The target is a YlxR family protein from Schaalia canis.

Target sequence: MKNPSTSLAEQGEGEGDAEGHPRVAPQRTCAGCGGKASRNTLIRVVANADLHLVVDSQRALPGRGAWVHPAPECVAGAQQRRALPRLLKLPGAAPVPSEEFWRELALAALSEAPTASTHE

Starting antibody Fv, numbered sequentially along each chain: VH: EVQLQQSGAELVKPGASVKLSCTSSGFDLLPFIIQWVKQRPEEGLEWIGRIIVALEETKYDPKFQGKATITVDTSSNTAYLQLNSLTSEDTALYYCTRLPLSGYYGMGYWGQGTLVTVSA VL: DIQMTQSPASLSASVGETVTITCRASGNIRNRLSWFQQKQGKSPQLLVYSASNLADGVPSRFSGSGSGTQYSLKINSLQPEDFGTYYCQHIYSDPLTFGGGTKLEIK

This is the structural model for those sequences.
Amino acid sequence: MKNPSTSLAEQGEGEGDAEGHPRVAPQRTCAGCGGKASRNTLIRVVANADLHLVVDSQRALPGRGAWVHPAPECVAGAQQRRALPRLLKLPGAAPVPSEEFWRELALAALSEAPTASTHE
Amino acid sequence: EVQLQQSGAELVKPGASVKLSCTSSGFDLLPFIIQWVKQRPEEGLEWIGRIIVALEETKYDPKFQGKATITVDTSSNTAYLQLNSLTSEDTALYYCTRLPLSGYYGMGYWGQGTLVTVSA
Amino acid sequence: DIQMTQSPASLSASVGETVTITCRASGNIRNRLSWFQQKQGKSPQLLVYSASNLADGVPSRFSGSGSGTQYSLKINSLQPEDFGTYYCQHIYSDPLTFGGGTKLEIK
């Protein structure tokens, strides 16, 4: 989603202002490419109590979030840059993100891409 | 630098099989869909099939069903194309490439191609 | 299965001219179409994805357009490095077929 809006507080959003500018969800920075987008167009990642990364598909889990475009290139970029632990401010002793987590994130990013579906 | 590096040229006899490799450097294959493409001399591009790496799910053009098998080894970051029961019709360049999905950037990278020559 | 019909099969043009290449799909592909350029002896390279988005590093003289079943690649002000063969590919449904190609030659 493309927005000509003012970036609001991390959780704030609302209707358009008096000048007719639409209100939009707060902007977040993609961990993969560094680009900004409305948070409702991004995949949210959090750390659970054991400091393992999880995909927060409902955007409802507590804690600091990191954000990734739903695109394979952004998933790969986030992995290469080791951006998610840094953005989530995990301690150096935290577990390395698992292969299972990366697979889950990859699948979430493909569910929003055009599917080469099992069209039979 | 981001690359798909393909294995070297193959000279094989009719009836044999060959397994071609495509190794990613600079990015993890896991979030991508990898496709294989055939190009006979002086001819166009012919889609063989694709693999959704995170699911290891394959689909093929019906012309290649039984001829081609696409696999991936995520631990070595390598996709494979196996071609069976080779005939002179299989003499071609074979490319691997990422499927250029919708997203916030389009980095469609192709391997350099592997020449397979089937000769008695 | 969706078939892609690309035209013209070949095209001669001079440096500085504007050319347009078309692809027609046998069914609606919802803008899930890519354009590739292949220079003689080289691998194809992505020019356009999602019908109209330029890949990184592609000069702005290239543009893609279209919707539904009809798509075009336009090259403004041809440069010597633009000569080669162009292909479209849809990625709407398997099989992900290519158009037959358009060979763009210098006049």

Everything said here about structures and binding comes from computational prediction, not measurement.

Round 1. Is heavy D28→N with light S93→Q an upgrade or a downgrade?

Result: A predicted upgrade, and this becomes the template, the best design so far. Heavy N28 still rests against target Q79, though without the aspartate's hydrogen bond. Light Q93 reaches target S117, where serine had no steady contact. Extra reach may help, but either replacement could be responsible.

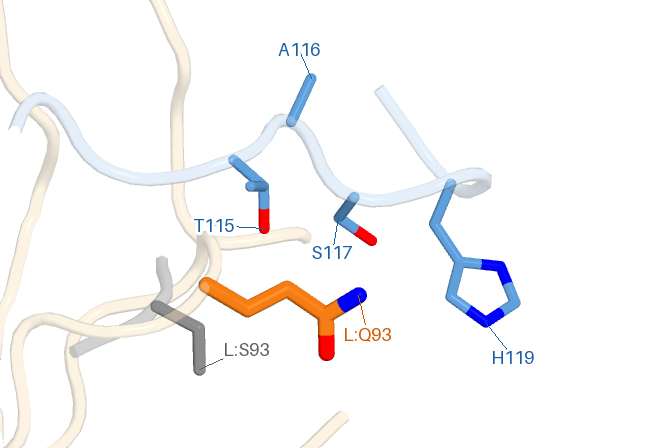
Light S93→Q near target T115 and S117, with the old side chain gray, the new orange and target residues blue. Only one of the repeated predictions is pictured each time, with dashes for its possible hydrogen bonds; the description keeps to bonds found in a majority of the models.

Round 2. Would I regret ordering heavy F27→E with heavy I33→L?

Result: Probably; predicted binding is far worse, and the complex cannot be modelled confidently. Heavy F27 only grazed target A76, while heavy I33 lay against target L110 and A113. Glutamate may unsettle CDR-H1, or leucine's branching may fit poorly.

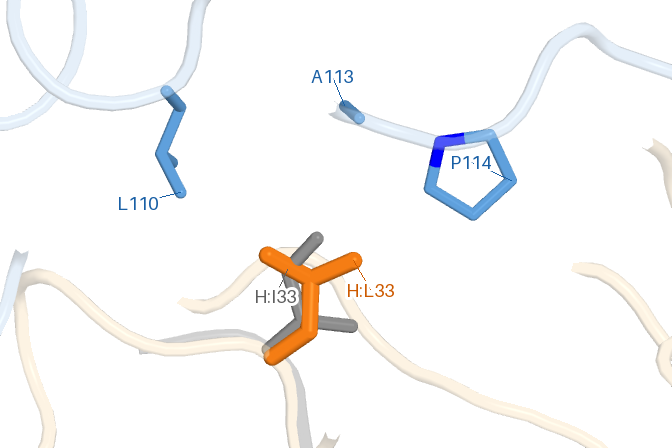
Heavy I33→L overlaid on the template's pose, near target L110, A113 and P114.

Round 3. What happens to binding with light Y92→N and light D94→S?

Result: It probably deteriorates sharply, leaving no reliable docking arrangement. Both original CDR-L3 residues formed backbone hydrogen bonds with target T115. Side chains can influence such bonds by shaping the loop, which may matter here.

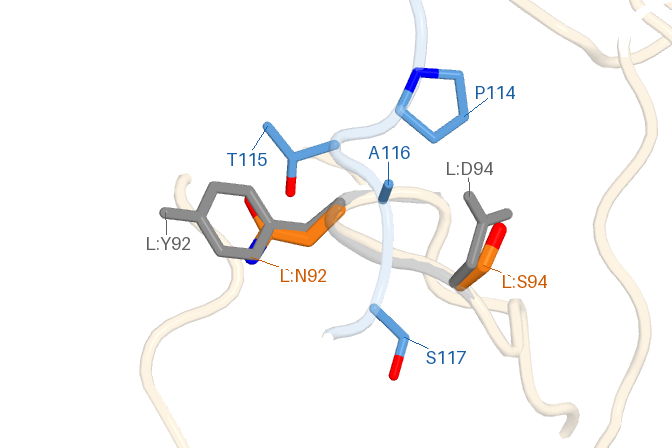
Light Y92→N and D94→S overlaid on the template's pose, along target P114 to S117.

Round 4. How would you describe the impact of heavy G26→D with heavy I33→R?

Result: Strongly negative, most likely, with the antibody's placement uncertain. Heavy G26 merely brushed target Q80. Arginine brings length and charge to the nonpolar contact of heavy I33 with target L110 and A113, a plausible mismatch, although losing glycine's flexibility could also hurt.

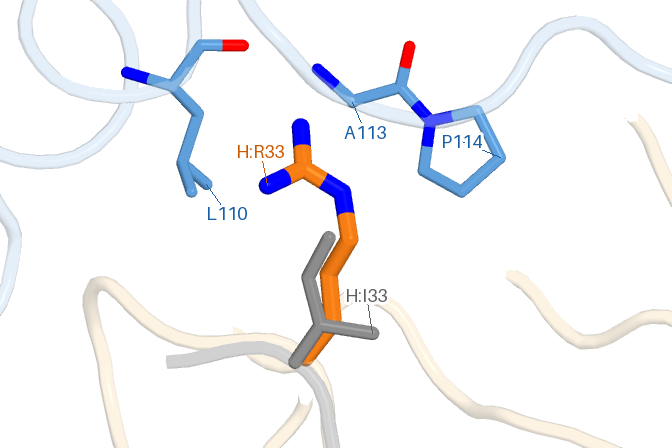
Heavy I33→R overlaid on the template's pose, near target L110, A113 and P114.

Round 5. Is heavy L30→F with light I91→G a step up or down?

Result: A large step down in predicted binding, without a trustworthy pose. Heavy L30 nestled against target W102 and R103, and light I91 skimmed target P114. A rigid ring may crowd the helix, or glycine may loosen CDR-L3.

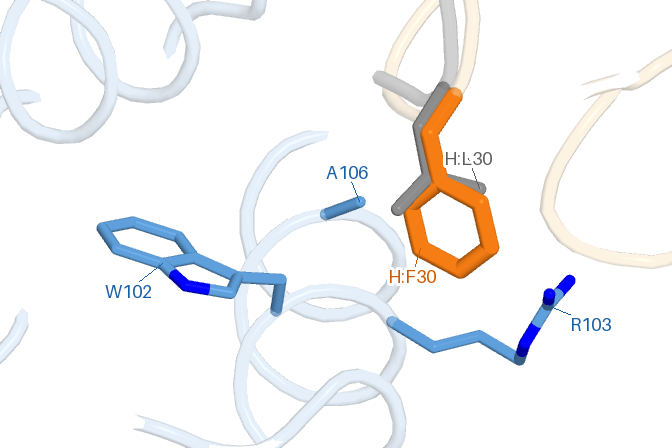
Heavy L30→F overlaid on the template's pose, near target W102, R103 and A106.

Round 6. Is heavy F32→Y something I'd regret ordering?

Result: Probably; modelled binding gets worse. Either ring sits against target P72, E73 and A76, and hydrogen bonds even appear from heavy T74 to target E99 and heavy S102 to target E112. The contacts do not explain the decline.

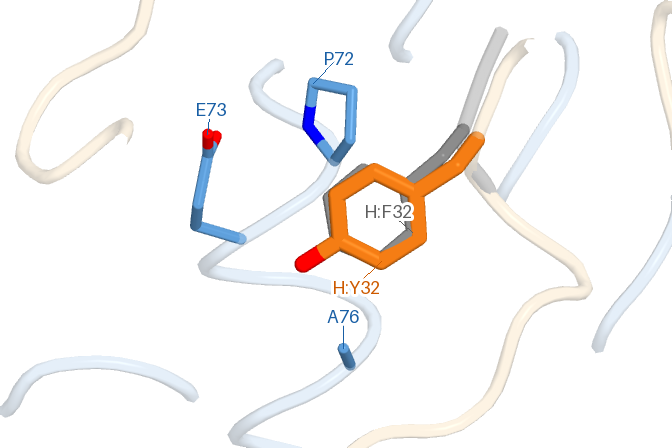
Heavy F32→Y beside target P72, E73 and A76.

Round 7. What happens when the binder carries heavy P31→V and heavy A54→L?

Result: Binding probably falls steeply, and no dependable pose emerges. Heavy P31 touched target P72, V75, A76 and A106. Heavy A54, in CDR-H2, lay against target L107 and made a backbone hydrogen bond to target R103. Leucine may be too bulky for that close approach, but valine could share the blame.

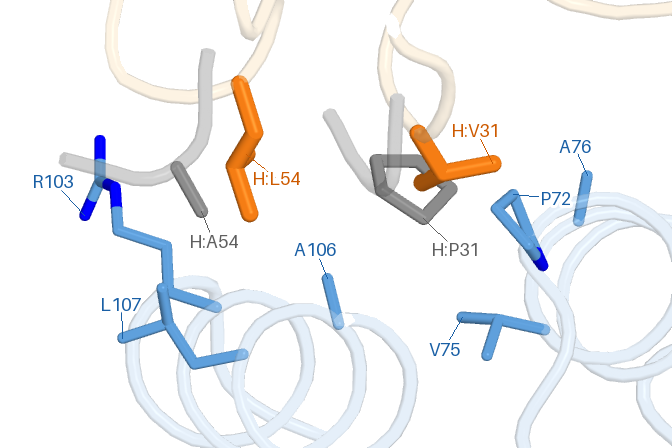
Heavy P31→V and A54→L near target P72, V75, A76, R103 and L107.

Round 8. What is the impact of heavy P31→F with heavy G103→K?

Result: Positive, most likely, and both enter the template. Heavy F31 gives up target P72, keeps V75, A76 and A106, and adds Q79 and W102, spanning two target helices. In CDR-H3, heavy G103 hardly met target A71, whereas lysine lies against target E112 and forms a salt bridge. Broader packing and complementary charge are both plausible contributors.

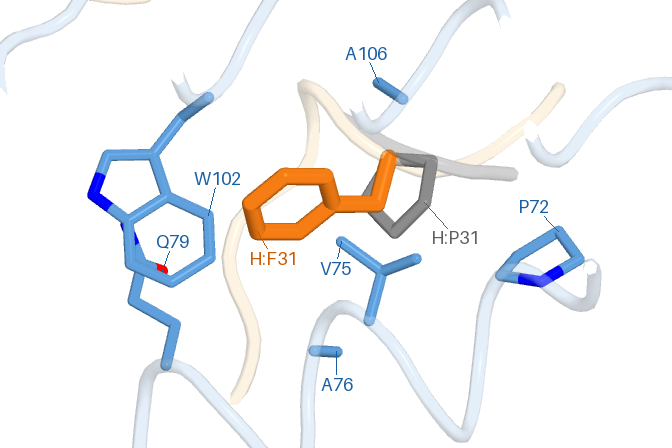
Heavy P31→F among target V75, A76, Q79, W102 and A106.

Round 9. Is heavy N28→Q with heavy Y105→L an upgrade or a downgrade?

Result: A predicted downgrade. In this template heavy N28 hydrogen-bonds to target Q79, and glutamine does too. Heavy L105 touches target C33 and E73, where tyrosine currently has no steady partner. Heavy S102 settles against target E73, but heavy L101 leaves target E112. Added contacts need not mean a better design.

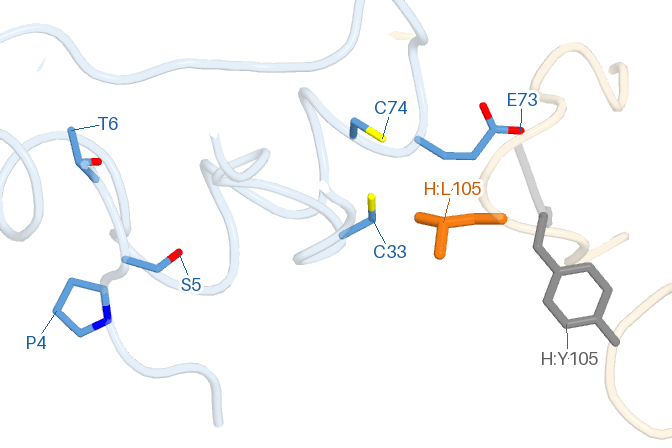
Heavy Y105→L near target C33, E73 and C74.

Round 10. Would I regret ordering light D94→S alone?

Result: Probably; computed binding worsens. The backbone hydrogen bond to target T115 disappears and the antibody shifts, separating heavy I33, L99 and L101 from target A113, P114 and E112, respectively. Aspartate apparently helps align this whole target loop. The milder loss than in round 3 suggests light Y92 matters too, though the templates differ.

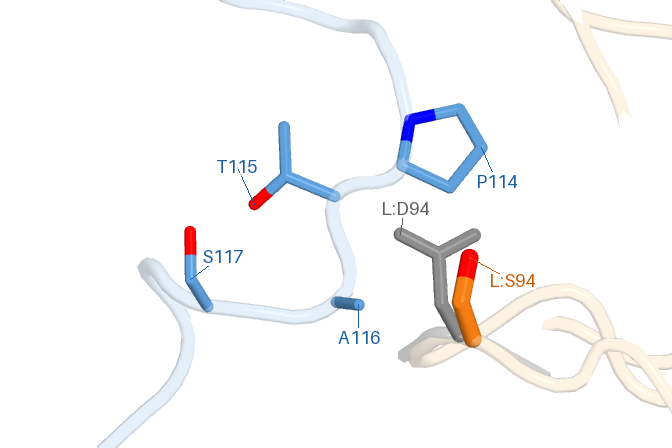
Light D94→S beside target P114, T115, A116 and S117.

Round 11. What happens to binding with heavy S102→D and heavy G106→T?

Result: It probably stays level, so the template stands. Heavy S102 hydrogen-bonded to target E73, while aspartate sits near the like charge of target E112. Heavy T106 grazes target E73, where glycine had no steady contact. Target E112 also loses its packing with heavy L101 and its salt bridge with light R32, at surprisingly little net cost.

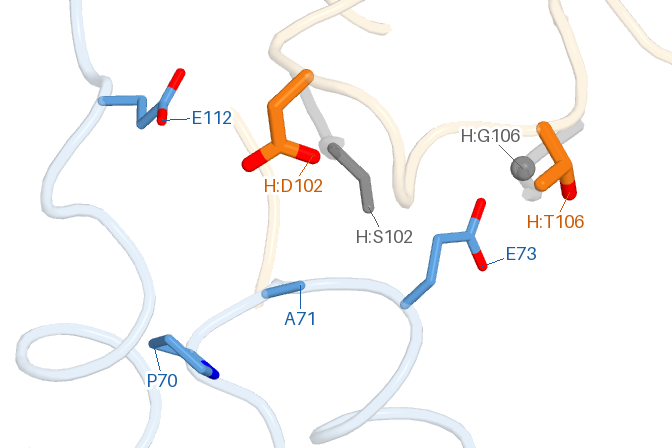
Heavy S102→D and G106→T near target E73 and E112.

Round 12. How would you describe the impact of heavy Y105→N?

Result: Negligible, most likely, and tyrosine stays. Asparagine gains a contact with target E73, while heavy L101 and light R32 again lose those interactions with target E112. The ring seems dispensable here.

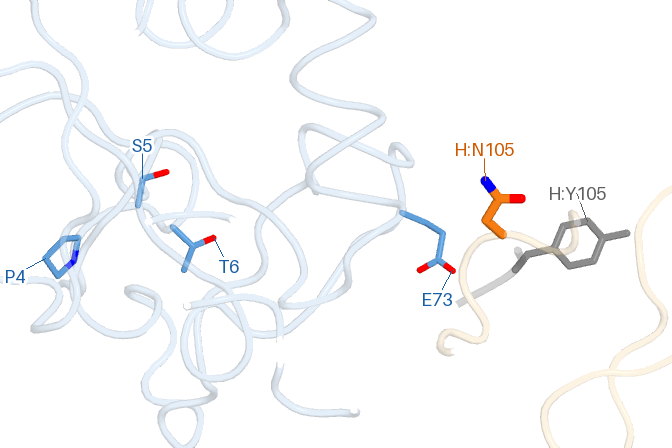
Heavy Y105→N near target E73.

Round 13. Is heavy N28→H with heavy F31→L a step up or down?

Result: A large predicted step down. Histidine loses the hydrogen bond to target Q79. Leucine keeps target V75, A76 and A106 but misses Q79 and W102. Heavy L101 and light R32 lose their interactions with target E112, as does heavy S102 with target E73. Rounds 11 and 12 tolerated such CDR-H3 and light-chain losses, so the CDR-H1 contacts are the likelier explanation.

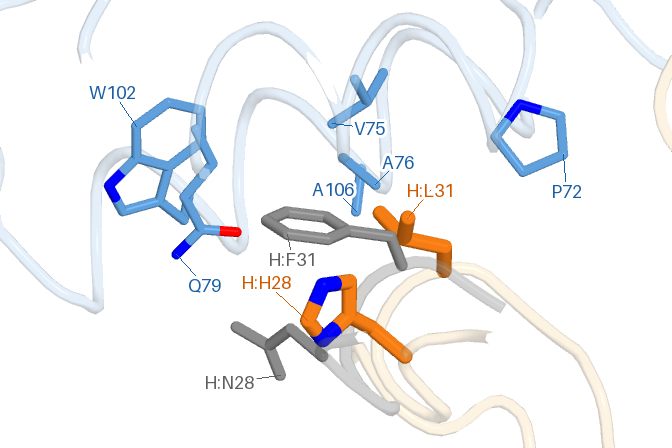
Heavy F31→L and N28→H near target V75, A76, Q79 and W102.

Round 14. Is heavy L30→P with light Y92→P an order I'd regret?

Result: Probably; expected binding is far worse, with no convincing model of the complex. Heavy L30 lay against target W102 and R103, and light Y92 hydrogen-bonded to target T115 through backbone atoms. Proline restricts the backbone and lacks an amide hydrogen, so it could disrupt either site.

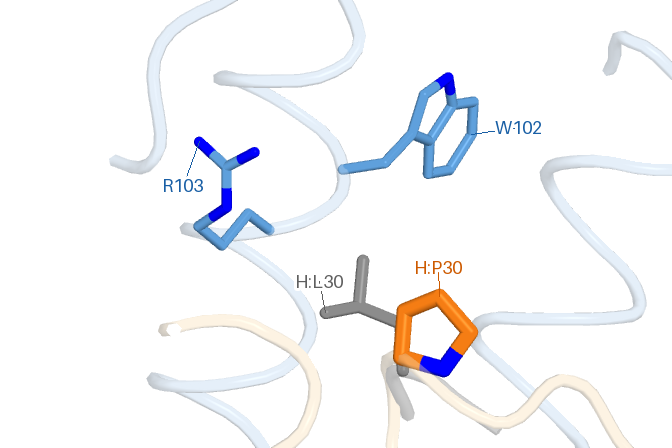
Heavy L30→P overlaid on the template's pose, beside target W102 and R103.

Round 15. What happens when the binder carries heavy L55→N?

Result: Binding probably improves, making this the template. Asparagine rests on target L107 just as leucine did. Heavy I33 loses target A113, heavy S102 its hydrogen bond to target E73, and light R32 its salt bridge with target E112. The contacts leave the gain unexplained; perhaps asparagine suits the CDR-H2 loop better.

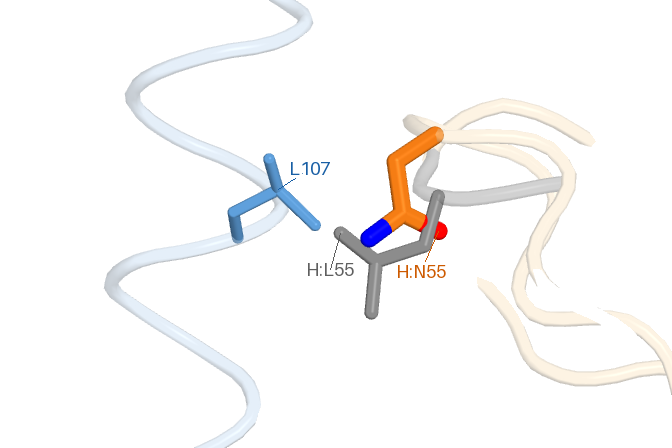
Heavy L55→N beside target L107.

The best design overall carries heavy D28→N, P31→F, L55→N and G103→K, plus light S93→Q. It is predicted to bind far better than the start, with a confidently modelled interface.

Final sequence: VH: EVQLQQSGAELVKPGASVKLSCTSSGFNLLFFIIQWVKQRPEEGLEWIGRIIVANEETKYDPKFQGKATITVDTSSNTAYLQLNSLTSEDTALYYCTRLPLSKYYGMGYWGQGTLVTVSA VL: DIQMTQSPASLSASVGETVTITCRASGNIRNRLSWFQQKQGKSPQLLVYSASNLADGVPSRFSGSGSGTQYSLKINSLQPEDFGTYYCQHIYQDPLTFGGGTKLEIK

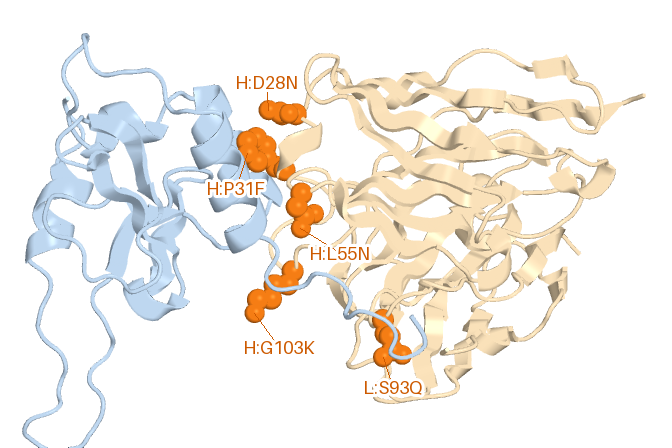
The final complex, target pale blue and binder pale orange, with side chains that differ from the start as orange spheres.

So what does this target want? On its helices, the predictions favor nonpolar packing with polar edges: heavy L30 against target W102 and R103, an aromatic heavy F31 spanning target V75 to W102, heavy F32 against target P72 and A76, and heavy I33 on target L110. Heavy N28 hydrogen-bonds to target Q79, small heavy A54 and polar heavy N55 meet target L107, and heavy R98 forms a salt bridge with target E73.

Along the target's E112 to T115 loop, they favor keeping light Y92 and D94 for backbone bonding to target T115, leucines at heavy 99 and light 96 against target P114, and positive heavy K103 and light R32 beside target E112. Heavy 105 looks more permissive.

The clearest replacements to avoid, each predicted to weaken binding on its own, are heavy F32→Y and light D94→S. Changing heavy L30, heavy I33 or light Y92, enlarging heavy A54, or shrinking heavy F31 also looks risky, though that evidence comes only from paired replacements.